Reading a nanobody interface on a cyanobacterial thioredoxin

The target is a thioredoxin family protein from Cyanophyceae, possibly one domain of it: MASHTQWITLTSASFRHEVLNANTPVLVDCWASWWTAFHQINPVVCGVAIDFSRHIKFRRLDIAIAEDWADCYRIRVVPTLLFFKEGQVIERVVGGLPEADLNRKLTSLIAPKPISRSCVSCL

The starting binder is a nanobody: QVQLVESGGGLVQPGGSLRLSCAASGFTFSDAVNSWVRQAPGEGFEWVSSINPEGITLDGDSAKGRFTTSRDDAKNTLYLQMSNLQPEDTGVYYCATARPLSPNMARISWGQGTQVTVSS

This is the structural model for those sequences.
Amino acid sequence: MASHTQWITLTSASFRHEVLNANTPVLVDCWASWWTAFHQINPVVCGVAIDFSRHIKFRRLDIAIAEDWADCYRIRVVPTLLFFKEGQVIERVVGGLPEADLNRKLTSLIAPKPISRSCVSCL
Amino acid sequence: QVQLVESGGGLVQPGGSLRLSCAASGFTFSDAVNSWVRQAPGEGFEWVSSINPEGITLDGDSAKGRFTTSRDDAKNTLYLQMSNLQPEDTGVYYCATARPLSPNMARISWGQGTQVTVSS
């Protein structure tokens, strides 16, 4: 039985808990419901989300109804992808991505961080 | 510079009607998807309705059967005709525009809003 990806639409109230306080990486798909009501949503994002659902939370921010968070992250163009790790945006992509590029970015998002040895207490 | 200026809000009794206007400038109004969004006191934003360049409208659940969205491209003006207003329709009504940058991308701009108050 295939697991399903939970695409949860964020509200102004839920954004902090679901994204900033998440214990996994989060991909936030910033879109506008009233723009996509007249245009097809890119199915590549949906298909890729299924493949990575065990390691990455997938959330949607509808900037038509979440102006405060859209303003906070300066989202003025849809679609925009925000890649969150540990409550911080580590990458922003304005516009769509080819599937291969999106796969590479998601794979990098779940990879262990490169170890950068900066040890203050080793002395 | 994109400007969106809403007007026509005010105090109305339950069951009443209002017509909101949004005067637009600084972009090609007829090429955009133009929308109404509202925010009730203490609540989040709610999409009300949209109209596309072809004049096709899509309505949110709250608007169906009571509100009519239209536009006048000669005046660069978006309209919302609201009827049978109830207290739960009280809020700030914003117009917003999605201007195409490409077939799959749009730039979003917002107005400052107009207050609608429905009370006895």

The site combines the target's helical W34, W35, A37, F38 and E67 with loop residues including I63, I65 and R76 to V78. The nanobody's CDR1 and CDR2 loops meet the aromatic rings, CDR3 forms backbone hydrogen bonds with the target's R76 and V78, and framework residues contribute too. Numbering runs sequentially along each chain, without an antibody scheme.

Every structure, gain and loss here is computed rather than measured. All changes are to the nanobody, and each design is built on and compared with the baseline, the best so far.

1. What do S50F, N104G and M105Y do together? Predicted binding is much weaker. In the baseline, CDR2's S50 meets the target's F38, while in CDR3, N104 grazes the target's V78 and P79, and M105 lies against its V77 and G95. The new rings may crowd these spots, but the model cannot place this design reliably.

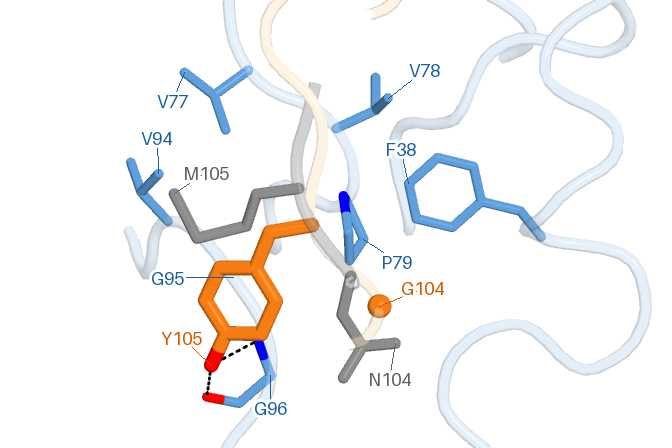
M105Y and N104G near the target's V77, V78, P79 and G95, with old side chains gray, new ones orange and target residues blue. Only one of the repeated predictions is pictured each time, with dashes for its possible hydrogen bonds; only those that persist from model to model count as bonds in the text.

2. How about S35Y, L58F and I108A? They bring a large predicted loss. The binder's S35 starts beside the target's W34, and L58 beside its A37 and F38. I108 nestles among the target's W34, I63 and V78, so alanine could leave a hydrophobic gap, though the new arrangement is unresolved.

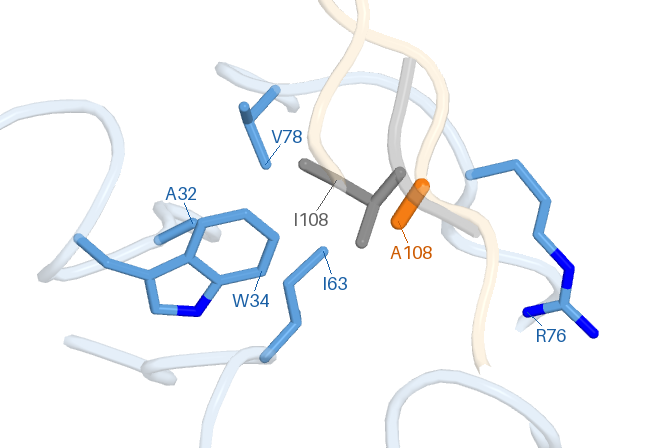
I108A laid onto the baseline pose, with the target's W34, I63 and V78.

3. What happens with A98P and A106S in CDR3? Predicted affinity falls sharply, leaving no dependable structure. Both alanines contact the target's W35, and A106 hydrogen-bonds through its backbone to the target's V78. Proline may distort the loop, or serine's hydroxyl may suit the aromatic neighbor poorly.

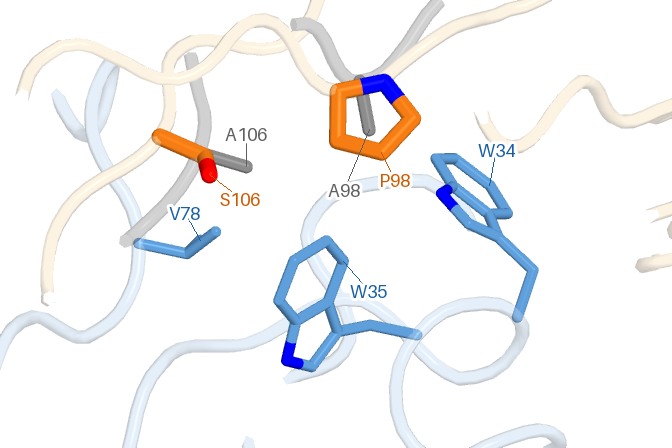
A98P and A106S with the target's W34, W35 and V78.

4. How does the binder fare with V33I, N52F and I56M? It is less likely to bind, by the model, and its placement becomes uncertain. CDR1's V33 touches the target's W34, W35 and F38; in CDR2, N52 meets that same F38 and I56 brushes it. Extra bulk may not fit there.

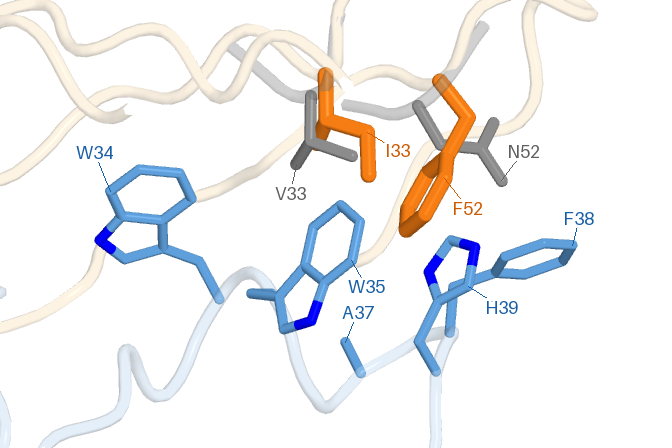
V33I and N52F with the target's W34, W35 and F38.

5. What about pairing S35Y with P103V? The predicted loss is large, and the new contacts are unknown. CDR3's P103 only skims the target's W35 and H39, whereas CDR1's S35 sits against its W34. Both designs containing S35Y do badly, suggesting too little room for tyrosine.

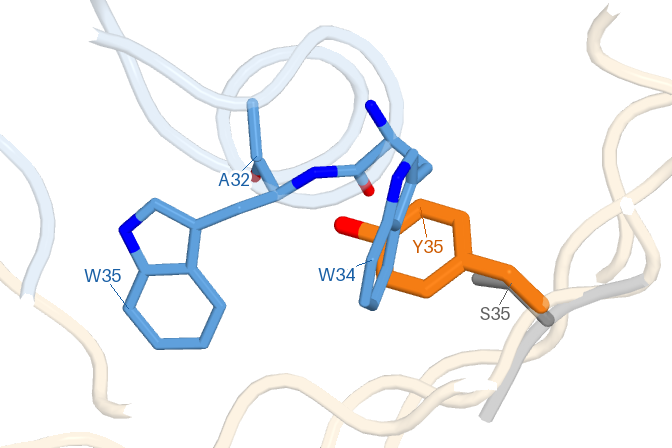
S35Y laid onto the baseline pose, beside the target's W34 and W35.

6. Where do L58Y, A96Y and L101Q lead? Predicted binding is far weaker, with no trustworthy complex. L58 normally covers the target's A37 and F38, while CDR3's A96 and L101 meet its W34 and V77, respectively. Oversized tyrosines or a polar glutamine in a greasy spot could be responsible.

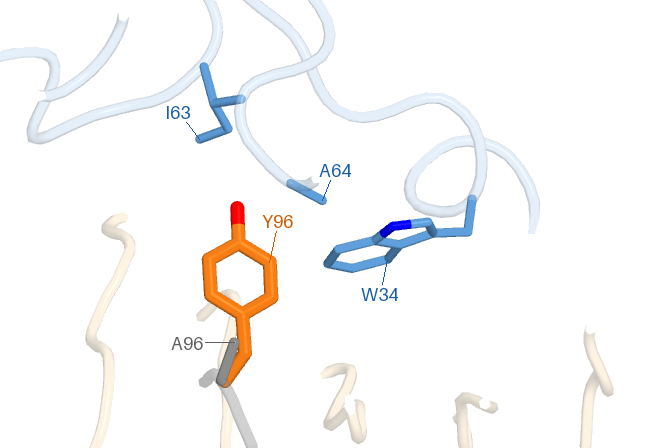
A96Y with the target's W34, I63 and A64.

7. What follows from V33D, S50D and N52G? Predicted affinity drops steeply, and the model settles on no clear arrangement. All three original residues touch the target's F38. Burying two negative charges beside aromatic rings is probably costly, and glycine removes a contacting side chain.

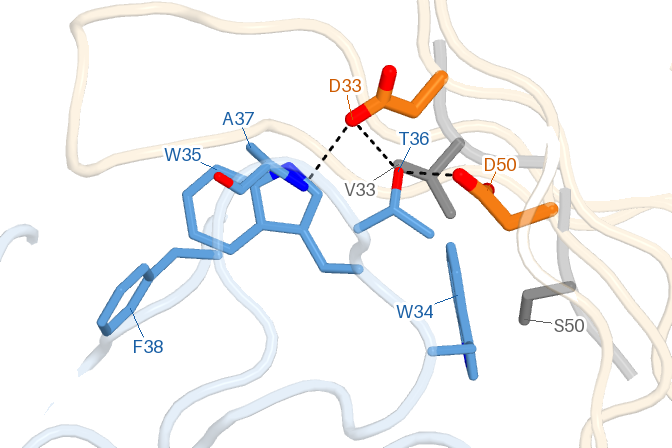
V33D and S50D with the target's W34, W35 and F38.

8. And N52W with L101N? The design is much less likely to bind, by the model. Tryptophan may overfill the space N52 occupies by the target's F38, and asparagine is a polar substitute for leucine against its V77. Without a reliable structure, both remain guesses.

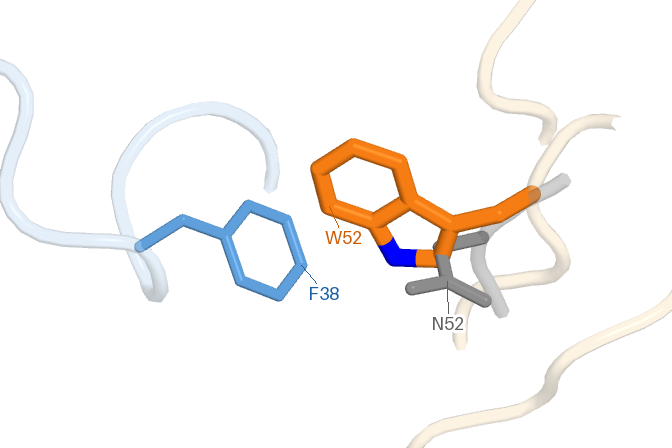
N52W beside the target's F38.

9. How do N52L, M105W and A106R compare? They give a large predicted loss and no credible placement. The originals meet the target's F38, V77 and W35, respectively. A long, charged arginine may be especially awkward so near the backbone bond to the target's V78.

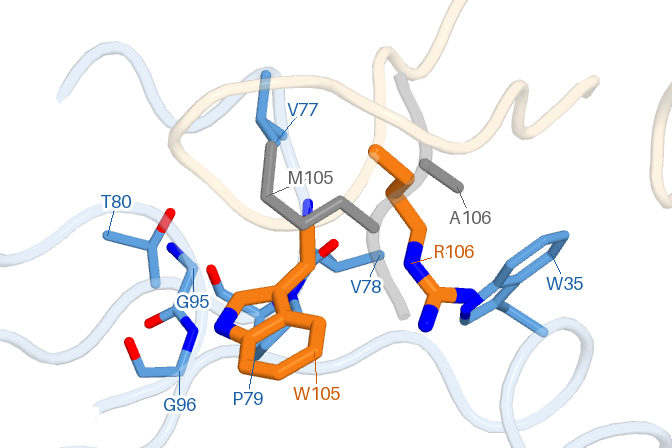
M105W and A106R laid onto the baseline pose, with the target's W35, V77 and V78.

10. What is the effect of L58R and R107Y? Predicted binding is essentially unchanged, so the baseline stays. Arginine keeps leucine's contacts with the target's A37 and F38, plausibly through its hydrocarbon stem. In CDR3, tyrosine keeps the contact with the target's R76 and adds its V77.

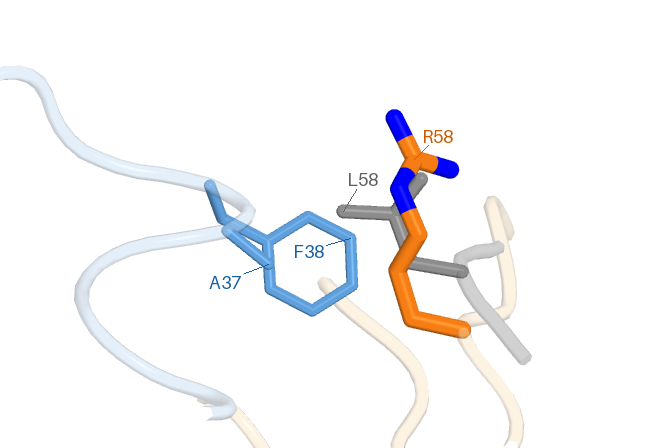
L58R with the target's A37 and F38.

11. What comes of I51K, T97V and L101W? Predicted affinity falls, and the geometry is left in doubt. CDR2's I51 and CDR3's T97 have only glancing contacts with the target's F38 and W34, respectively. L101 rests against its V77, and every replacement so far, polar or bulky, accompanies a predicted loss.

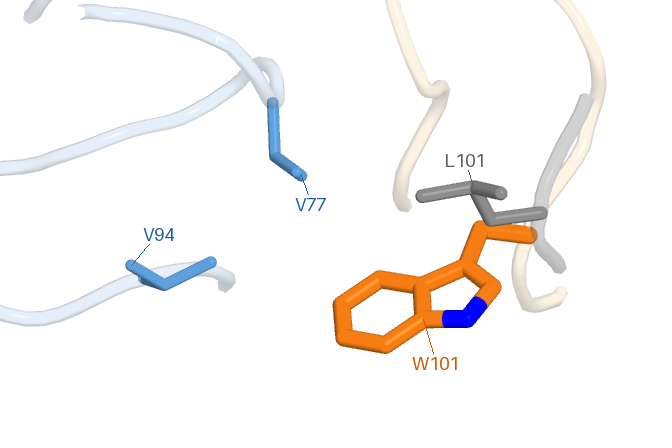
L101W with the target's V77 and V94.

12. How do A32Y, M105L and A106V play out? Predicted binding is weaker. CDR1's position 32 makes no lasting contact either way. L105 keeps the target's V77 but trades its G95 for V94, and V106 preserves alanine's contacts. F45 and I108 gain neighbors, but I108 loses the target's V78, hinting at an unhelpful shift.

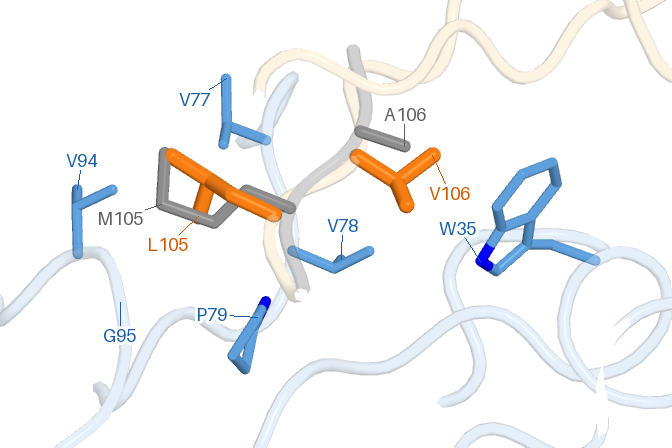
M105L and A106V with the target's W35, V77, V78 and V94.

13. What do A96V, R99Q and N104S do in CDR3? They yield a predicted gain, and all three enter the baseline. V96 still meets the target's W34, perhaps filling space better than alanine without tyrosine's bulk. Position 99 stays clear of the target, serine at 104 touches it only lightly, and M105 loses the target's V77. These contacts do not clearly explain the gain.

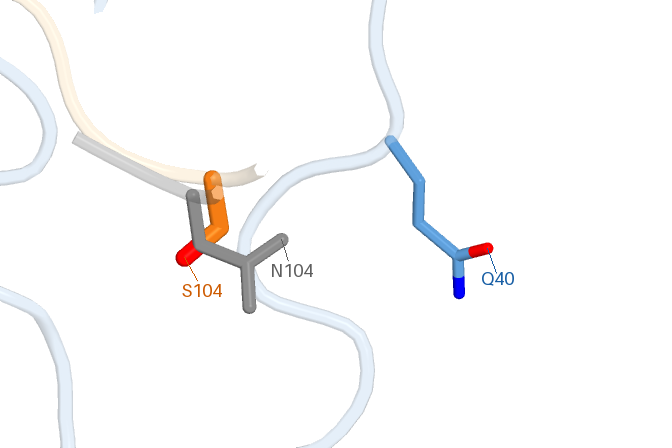
N104S with the target's Q40.

14. How do L58R and R107Y behave on this baseline? Predicted affinity falls a long way. R58 adds the target's A37 to F38, Y107 firms up contact with its R76, and M105 regains its V77. However, the binder's V33, P100 and W110 lose the target's W34, W35 and A64, respectively. A previously neutral pair evidently depends on its surroundings.

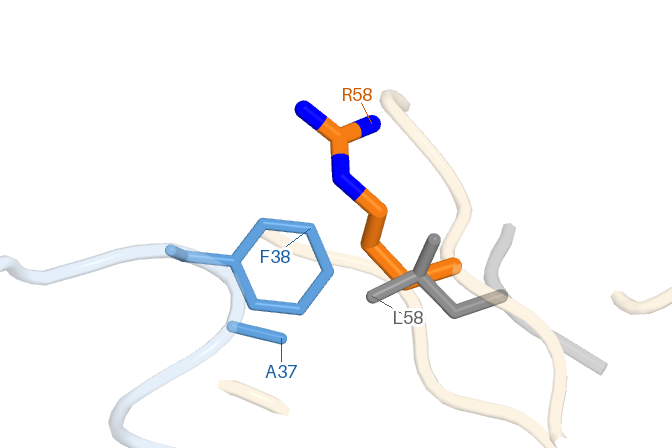
L58R beside the target's A37 and F38.

15. What if L58R comes with S35G? Predicted binding is stronger, and both changes carry forward. R58 again spans the target's A37 and F38. Position 35 and A98 give up the target's W34, but framework V37 now reaches it, and framework W47 adds the target's S33 and A37. Glycine may let the tryptophan settle closer to the framework, though neither change is tested alone.

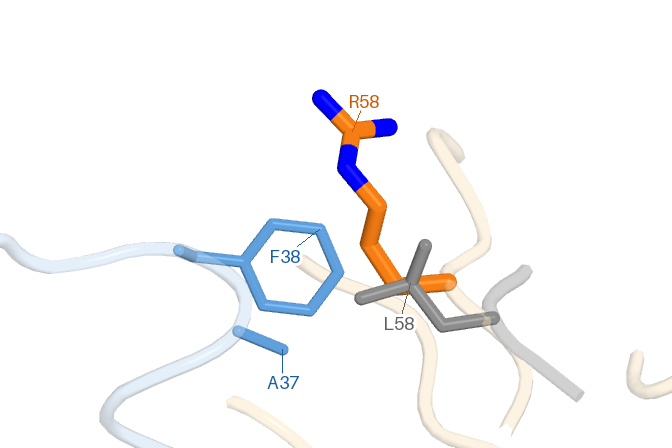
L58R against the target's A37 and F38.

16. What about I56V and P103Y? Predicted affinity holds about level, and neither is kept. Valine maintains isoleucine's contact with the target's F38. Tyrosine, like proline, merely brushes its W35 and H39, so the ring appears to add little.

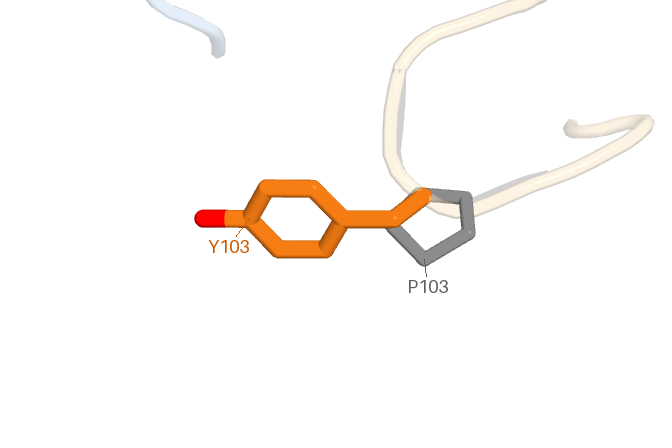
P103Y, with no target residue close enough to draw.

17. How do R58I and P103S fare? The result is a predicted loss. Isoleucine retains the target's A37 and F38, while S103 grazes its I41 instead of W35 and H39. S50 and A98 gain contacts, but the framework contacts acquired in design 15 disappear, which may explain the drop.

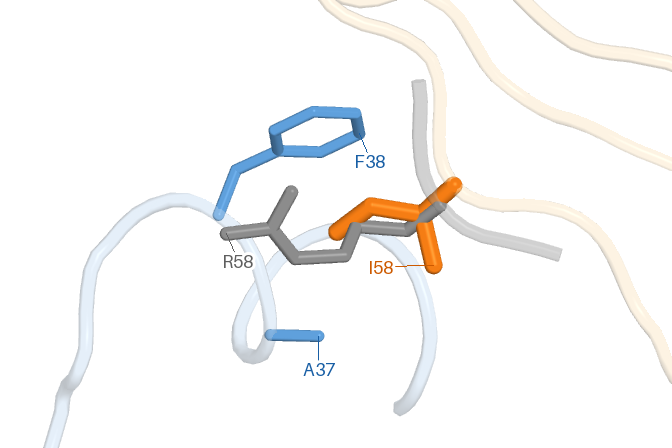
R58I with the target's A37 and F38.

The best overall is design 15, carrying S35G, L58R, A96V, R99Q and N104S. Its predicted binding is much stronger than the starting nanobody's, with moderate confidence in the modelled interface. Its sequence is: QVQLVESGGGLVQPGGSLRLSCAASGFTFSDAVNGWVRQAPGEGFEWVSSINPEGITRDGDSAKGRFTTSRDDAKNTLYLQMSNLQPEDTGVYYCVTAQPLSPSMARISWGQGTQVTVSS

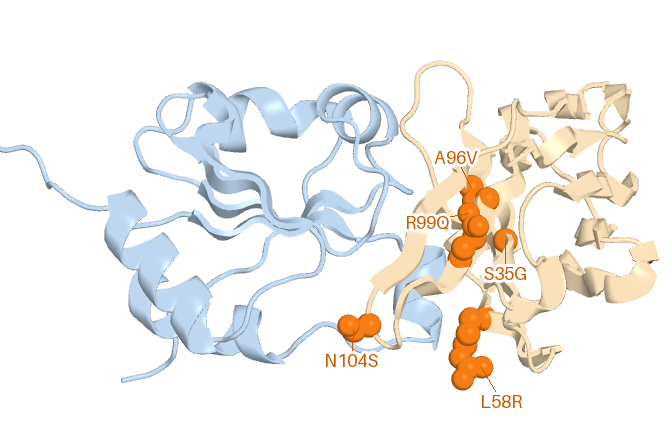
The final complex, target pale blue and binder pale orange, with side chains that differ from the start as orange spheres.

The predictions favor a close hydrophobic cradle for the target's W34, built from the binder's V33, V37, W47, V96, I108 and W110, with glycine at binder position 35. Around the target's F38, they favor the binder's V33, N52, isoleucine or valine at 56, and arginine at 58 when paired with G35.

In CDR3, they favor alanines at 98 and 106 against the target's W35, the nonpolar L101 and M105 against its V77, and backbone bonds from A106 and I108 to its V78 and R76. Framework F45 covers the target's I65 and E67.

They disfavor aromatic rings at binder positions 35, 50, 52, 96 and 105, acids beside the target's aromatic patch, and trimming I108. Since every change comes in company, these are patterns across designs rather than verdicts on single residues.